# A nanobody against the bacterial ribonuclease P protein

The target is the protein component of bacterial ribonuclease P, the enzyme that trims the 5′ leader from precursor tRNAs. The site spans an exposed strand, two neighbouring helices, a polar loop and the C-terminal tail. All structures and binding effects here are model predictions, with no experiment behind them.

Target sequence: MNLSKKHNLKTINRKDEIKKILESGKRIYTKYGPIFLYSSNEDKIKKTAILIKKSIGSAVKRNYIKRIFRNLIVNFIINSKSYNRVIFIYNHKNKTGFKELYEELKILNNF

Starting nanobody: DVQLQASGGGSVQAGGSLRLSCVASQNIDRIFQMGWYRQVPGSQRERVALIFPDSTKYAGSVEGRFTISRDNAKNSIYLQMNNLKPEDSAVYYCRALGRGDYWGQGTQVTVSS

This is the structural model for those sequences.
């Protein structure tokens, strides 16, 4: 199922909105970094962002991480009744290889 | 570190019900994923039910029969198991996966035909 096309998902790209969500959103902890959940009154559009510092790795690595976590975040926000904004910050120190990271991410993607 | 105490297991006839409880030593309000897993001797632990801040997921074999729930005020999750089958017999473990990965000690469920 193409969840992004079916649900018209957008990206959070305004700096002031990102700042507000990071300051006022509900912080949820994962092994790979925090997720911030927020209910914006500006509109009813569901928007997501994944923030990864350049120090995490190459552009190829960062794009791979974004792709994997995008499915998790999109699946979460589509099913959310309470929140229309989700920011995930990836800040996990990569002491392990891609294979080990992939296996850990299966846990977050569940069944 | 989060400590988890599972309880509520026991013996029941096929078709019966049980409710499992898992109490955490700390607030669970901000934990991304909690859930129930089960294991029969000689096999790997399998996922049964997962709960996230705003959603749940179930293994296909238990969907419609089992219900996971969360009570943040009591730092607890529950598994209501209805229409139990002999195949559901296992040790059930609760898990909290947030910043760390924590497991409870397990509780035995035995379903007789």

Residues are numbered sequentially along each chain, not by an antibody scheme. Each variant is built on the current lead, the best design so far, and compared with it.

## CDR1 and CDR3 along the target strand

The first variant combines F32W and R99L. Binder Phe32, in CDR1, sits among target Ile28, Thr30, Ile35, Leu72 and Leu108 and shares a backbone hydrogen bond with target Tyr29. Binder Arg99, in CDR3, rests against that tyrosine. The pair is predicted to weaken binding greatly, and no reliable pose emerges. Tryptophan may overfill the pocket, but either replacement could be responsible.

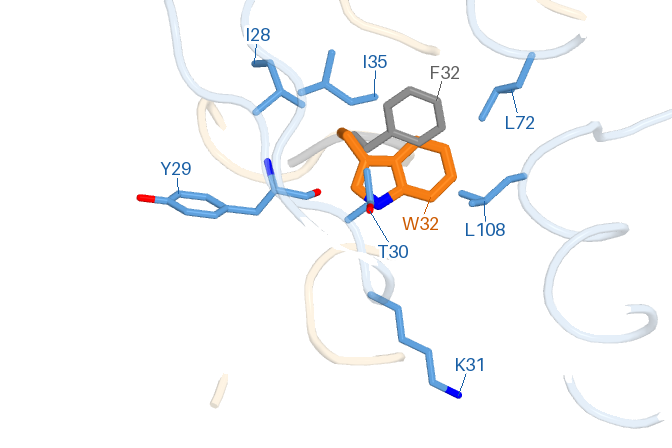
F32W laid onto the earlier pose near target Ile28, Ile35 and Leu108, with the old side chain gray, the new one orange and target residues blue. Dashes in these pictures mark polar contacts in a single prediction; a bond that most other predictions lack is treated as absent in the text.

L97V and R99Y alter the CDR3 residues touching target Ile107 and Tyr29, respectively. Predicted affinity is sharply down. With no dependable pose, the cost of a shorter side chain at binder position 97 cannot be separated from that of losing the arginine.

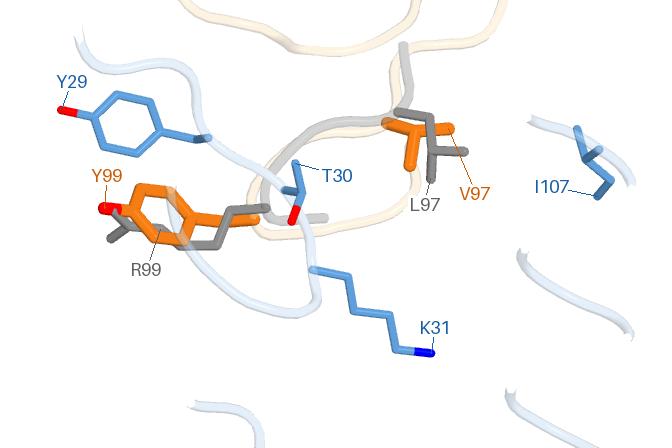
R99Y and L97V with target Tyr29 and Ile107.

R30T replaces a CDR1 arginine that lies on target Ile28 and Tyr29 and hydrogen-bonds to the backbones of target Arg27 and Tyr29. The modelled complex is about as tight as the current lead. Threonine keeps the packing and backbone bond with target Tyr29, which suggests that the long side chain is dispensable. The starting design stays.

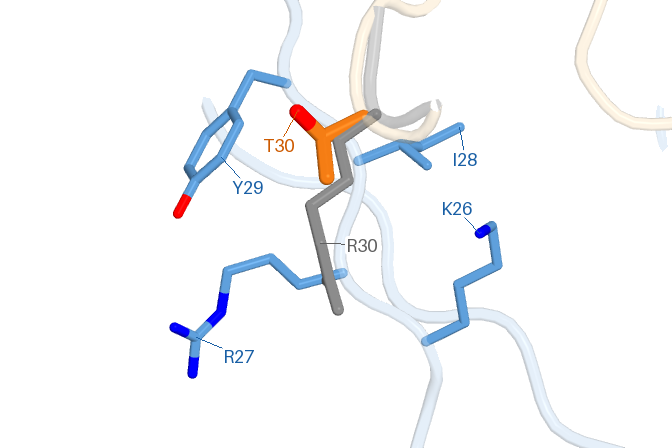
R30T beside target Arg27, Ile28 and Tyr29.

## CDR2 and CDR3 on either side of the pocket

S55A changes a CDR2 serine with no stable contact, while G98K changes a CDR3 glycine whose backbone bonds to target Lys31. Together they are predicted to weaken binding severely. The alanine reaches target Asn79 and the backbone bond survives, but binder Asp29 loses its salt bridge to target Lys26, and binder Arg30 lets go of target Tyr29. An extra positive charge may be unwelcome beside this lysine-rich strand.

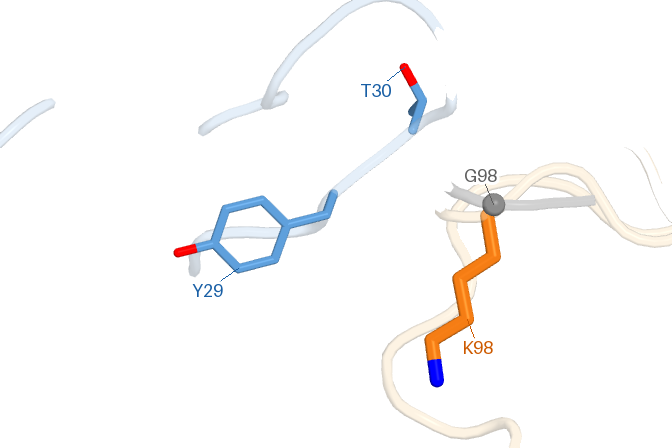
G98K near target Tyr29 and Thr30.

F32S removes the ring from the hydrophobic pocket. Its companion, D54L, replaces a CDR2 aspartate that touches target Phe76 and hydrogen-bonds to target Ser80 and the backbones of Lys81 and Ser82. Computed affinity falls steeply, and the pose is uncertain. Both chemistries look mismatched: a small polar group in a greasy pocket, and a hydrocarbon against hydrogen-bond donors.

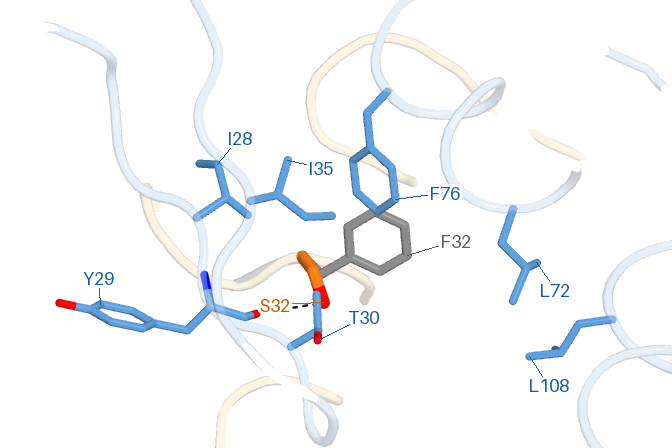
F32S with target Ile28, Ile35, Leu72 and Leu108.

D54E lengthens that same aspartate, and Y58V replaces a CDR2 tyrosine that only grazes target Phe111. The complex is expected to hold about as well as the current lead. Glutamate gives up the backbone bonds but still bonds to target Ser80 and now meets Tyr83, while valine stays marginal. Keeping a carboxylate probably helps. Neither replacement is adopted.

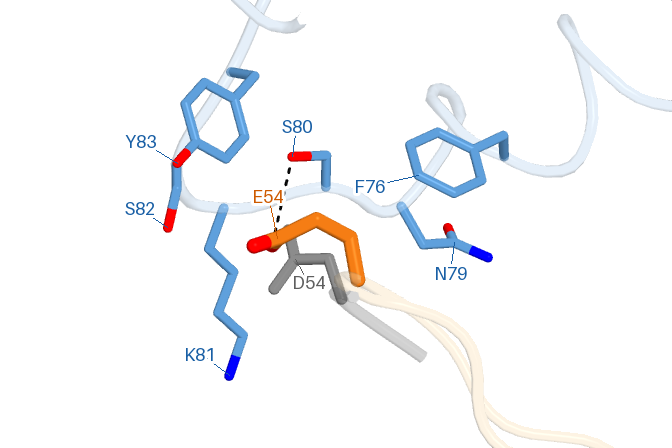
D54E beside the target loop from Asn79 to Tyr83.

L97Y and G98T change the CDR3 leucine on target Ile107 and the glycine bonded to target Lys31. They are predicted to strengthen binding, and the variant becomes the current lead. Tyrosine lies across target Thr30, Lys31 and Leu108, and threonine keeps the backbone bond. Binder Gln33 gains a bond to the backbone of target Leu108, although binder Phe32 loses its bond to target Tyr29. The ring plausibly bridges strand and helix better than leucine, but the two replacements share the credit.

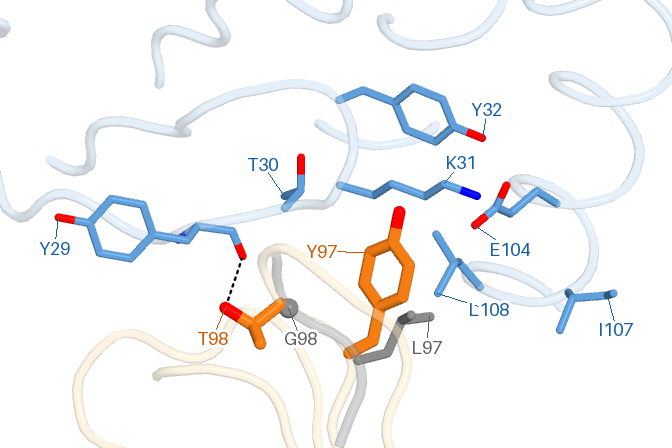
L97Y and G98T with target Thr30, Lys31, Ile107 and Leu108.

## The helices and the C-terminal tail

S55Q extends a CDR2 serine that, in this lead, just brushes target Asn79. Predicted affinity is up, and the replacement is carried forward. Glutamine packs against target Phe76 and Asn79 and hydrogen-bonds to the Phe76 backbone, while binder Asp54 adds contact with target Ser82. The longer side chain appears to bring a polar tip within reach of the helix.

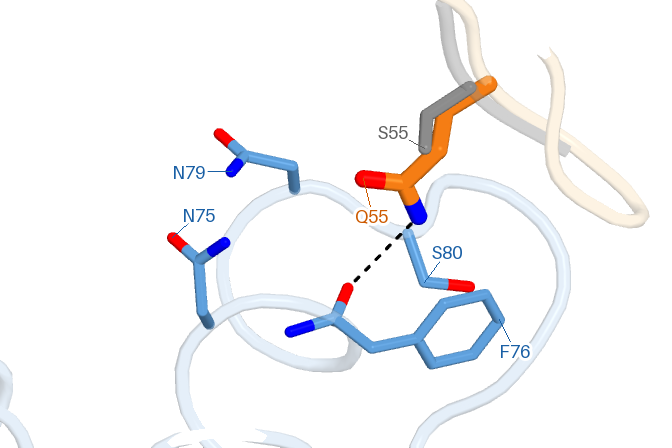
S55Q with target Asn75, Phe76 and Asn79.

Q33V replaces the CDR1 glutamine bonded to the backbone of target Leu108, and K57Y replaces a CDR2 lysine lying on target Phe111. The modelled complex is less tight than the current lead. Valine and several other binder residues gather on target Phe111, while the new tyrosine finds no lasting partner. That packing apparently fails to repay the lost contacts.

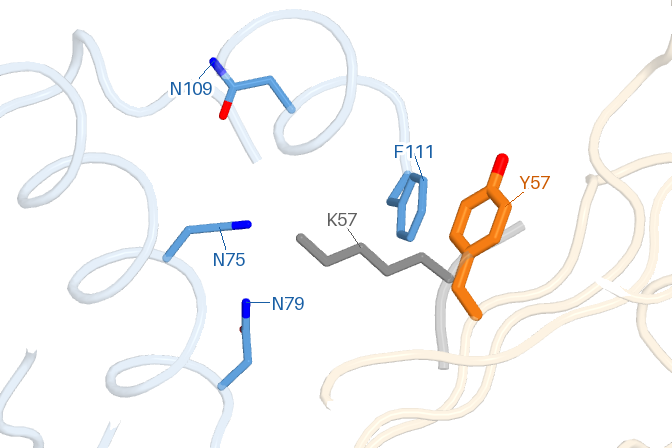
K57Y near target Asn75, Asn109 and Phe111.

Y58T shrinks the binder tyrosine at the fringe of target Phe111. It is predicted to leave binding essentially as it is. Threonine makes no regular contact, consistent with a peripheral position, and is not kept.

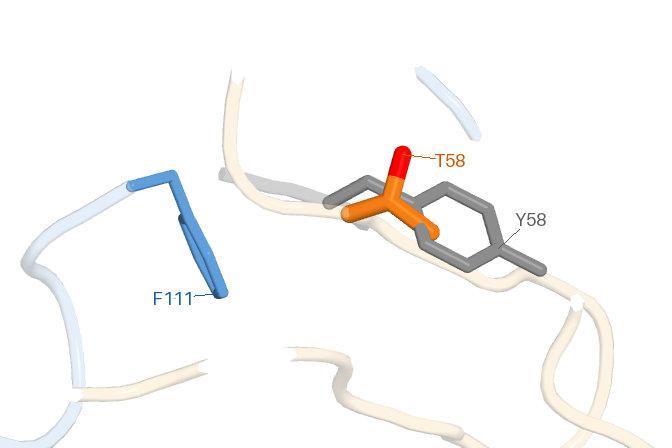
Y58T near target Phe111.

## The pocket and its rim

I31S replaces a CDR1 isoleucine in faint contact with target Ile28, and F52Q replaces a CDR2 ring resting on target Phe76. Computed affinity rises, making this the current lead. Serine only skims target Tyr29, and glutamine still packs on Phe76. Binder Phe32 now also reaches target Phe76 and regains its backbone bond to target Tyr29, to which binder Arg99 adds a hydrogen bond. The salt bridge from binder Asp29 is lost. Less bulk on the rim may let the central ring settle better, though neither replacement is isolated.

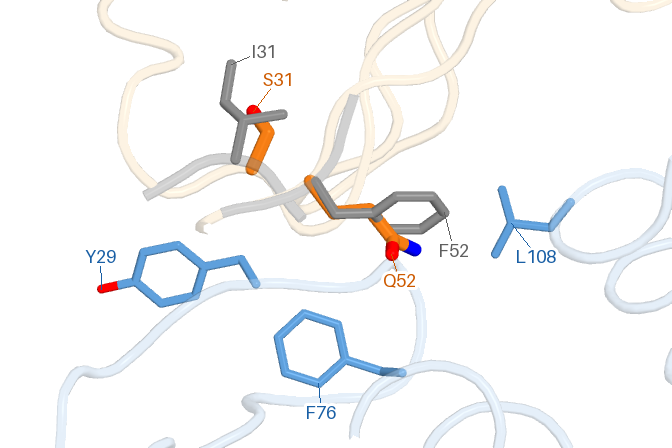
F52Q and I31S with target Tyr29, Phe76 and Leu108.

R30Y changes the arginine bonded to target Arg27 and Tyr29, and R95L changes a CDR3 arginine that hardly touches target Ile107 and Leu108. The complex is predicted to be far weaker and has no trustworthy pose. Since threonine is tolerated at binder position 30, losing that arginine is an unlikely explanation by itself. The bulky ring or R95L may be the cause.

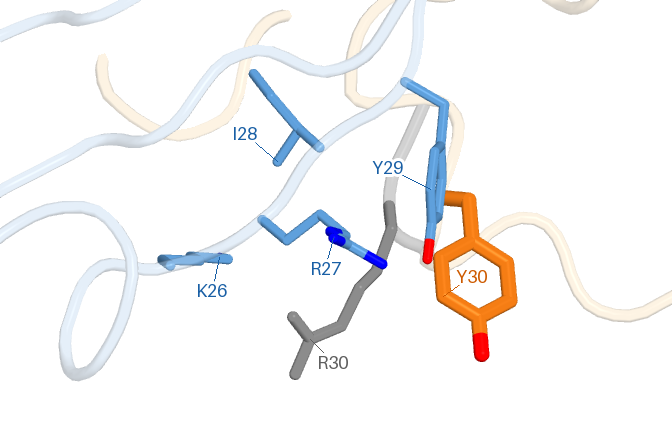
R30Y laid onto the earlier pose beside target Arg27, Ile28 and Tyr29.

F32T replaces the ring now set among target Thr30, Ile35, Leu72 and Phe76, while Q55L replaces the glutamine bonded to target Phe76. The pair is expected to weaken binding. Threonine touches target Ile28, Phe76 and Leu108 and bonds to the Tyr29 backbone, but misses Ile35 and Leu72. Leucine only grazes target Asn75 and Asn110. An underfilled pocket and a lost hydrogen bond could both contribute.

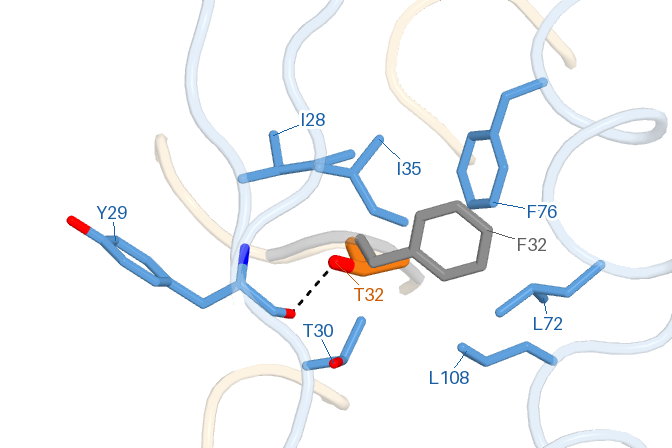
F32T with target Ile28, Ile35, Leu72 and Phe76.

P53S changes a CDR2 proline nestled against target Ile28, Leu37 and Phe76. It comes with R99K, at the arginine that packs and bonds with target Tyr29. Predicted affinity drops sharply, with no convincing pose. Serine lacks proline's rigidity and nonpolar surface, and lysine lacks arginine's flat guanidinium group, so either loss could matter.

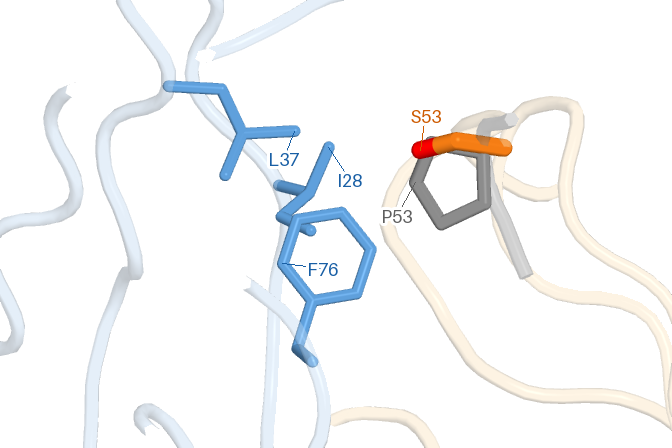
P53S laid onto the earlier pose with target Ile28, Leu37 and Phe76.

## CDR2 at the tail and the polar loop

Y58F removes the hydroxyl from the binder tyrosine bordering target Phe111. The modelled complex roughly matches the current lead, which stays. Phenylalanine remains marginal, and binder Asp54 loses a bond to target Ser82. As with valine and threonine, the position seems to contribute little.

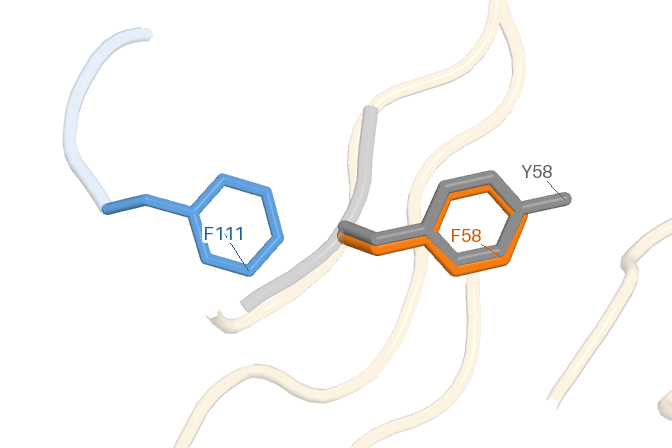
Y58F near target Phe111.

K57R replaces the binder lysine on target Phe111. Predicted binding is about unchanged, so it is not adopted. Arginine keeps that packing and adds hydrogen bonds to target Asn75 and Asn109, while binder Asp54 again loses a bond to target Ser82. The new bonds may do little more than offset the loss.

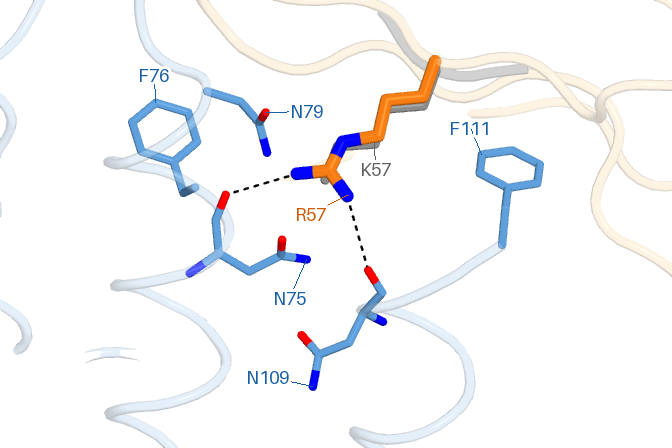
K57R with target Asn75, Asn109 and Phe111.

D54G removes the carboxylate bonded along target Ser80 to Ser82, and Y97R replaces the ring on target Thr30, Lys31 and Leu108. Computed affinity is far lower, and the pose is unresolved. Glycine cannot supply the side-chain bonds, and arginine may be repelled by target Lys31.

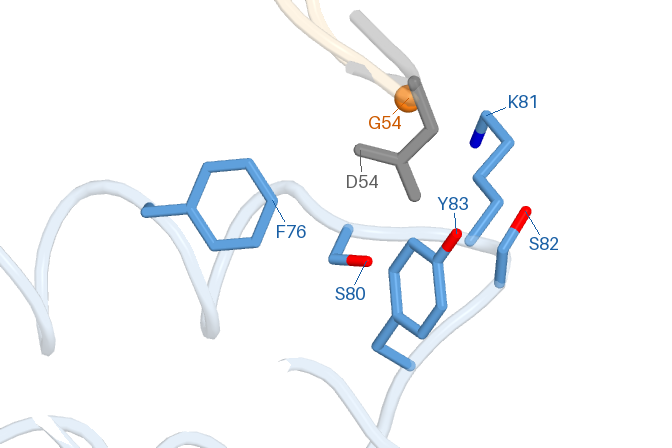
D54G laid onto the earlier pose beside target Ser80, Lys81, Ser82 and Tyr83.

## CDR3 and the hydrophobic core of the site

R95I changes only the binder arginine in slight contact with target Ile107 and Leu108. The complex is predicted to be much weaker, with no reliable pose. Its sparse contacts do not explain this. The arginine may support the shape of CDR3, which would also fit the variant carrying R95L.

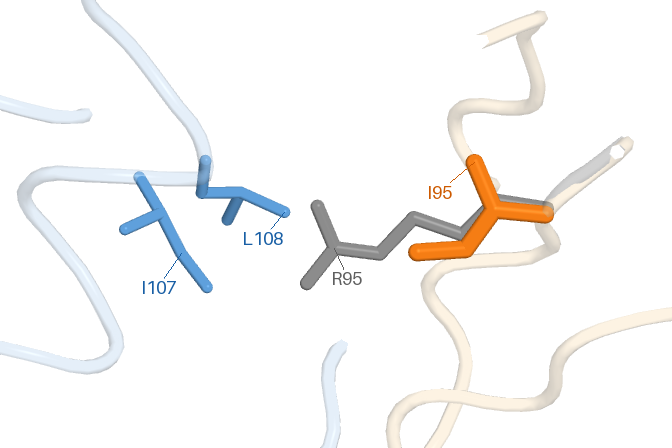
R95I laid onto the earlier pose near target Ile107 and Leu108.

F32G strips the side chain from the pocket, and Y97H shrinks the ring lying between target Lys31 and Leu108. The pair is predicted to weaken binding greatly, and no clear pose results. Reduced hydrophobic contact at either position is a plausible cause.

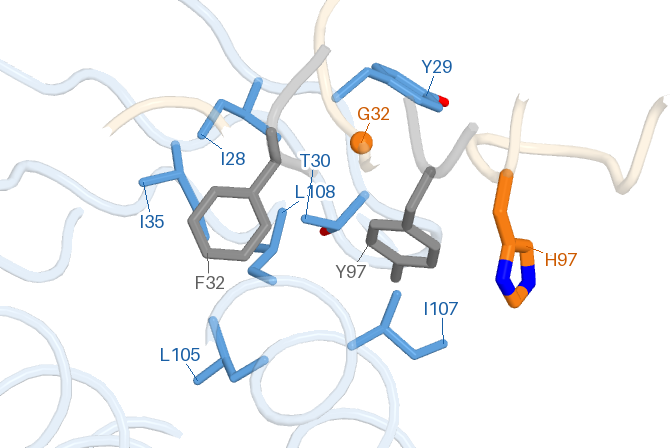
F32G and Y97H with target Ile28, Thr30, Ile35 and Leu108.

## What the target wants from a binder

The best design carries I31S, F52Q, S55Q, L97Y and G98T. It is predicted to bind far better than the starting nanobody, with a confidently modelled interface.

Final nanobody: DVQLQASGGGSVQAGGSLRLSCVASQNIDRSFQMGWYRQVPGSQRERVALIQPDQTKYAGSVEGRFTISRDNAKNSIYLQMNNLKPEDSAVYYCRAYTRGDYWGQGTQVTVSS

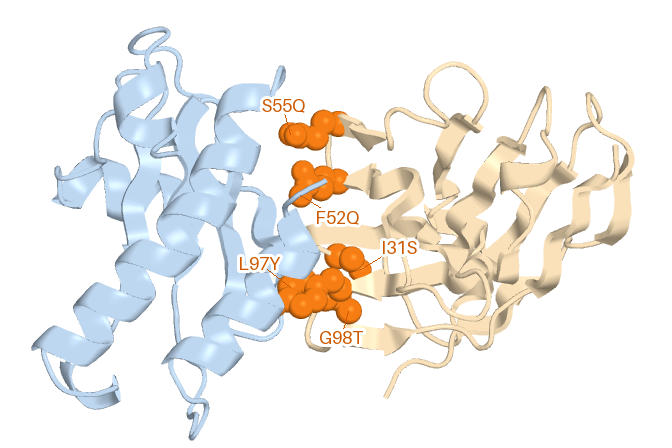
The final complex, with the target pale blue, the binder pale orange and side chains that differ from the start as orange spheres.

The predictions favor a hydrophobic centre, with binder Phe32 in the pocket at target Ile35, Leu72 and Phe76, and binder Pro53 beside it. Along the strand, they favor backbone bonds from binder positions 30, 32 and 98, binder Arg99 on target Tyr29, and tyrosine at binder position 97 bridging to target Leu108, with threonine next to it. Most of this evidence comes from paired replacements.

The rim suits polar side chains: a carboxylate at binder position 54 for the target's Ser80 loop, glutamine at 55 for the backbone of target Phe76, and glutamine at 33 for that of target Leu108. Serine at binder position 31 and glutamine at 52 are favored as a pair. Binder position 58 is permissive, 57 accepts lysine or arginine, and 30 accepts threonine in the starting design.

The predictions argue against resizing binder Phe32, removing the carboxylate at 54, adding positive charge near target Lys31, or putting a hydrophobic residue in place of binder Arg95, however little it touches the target.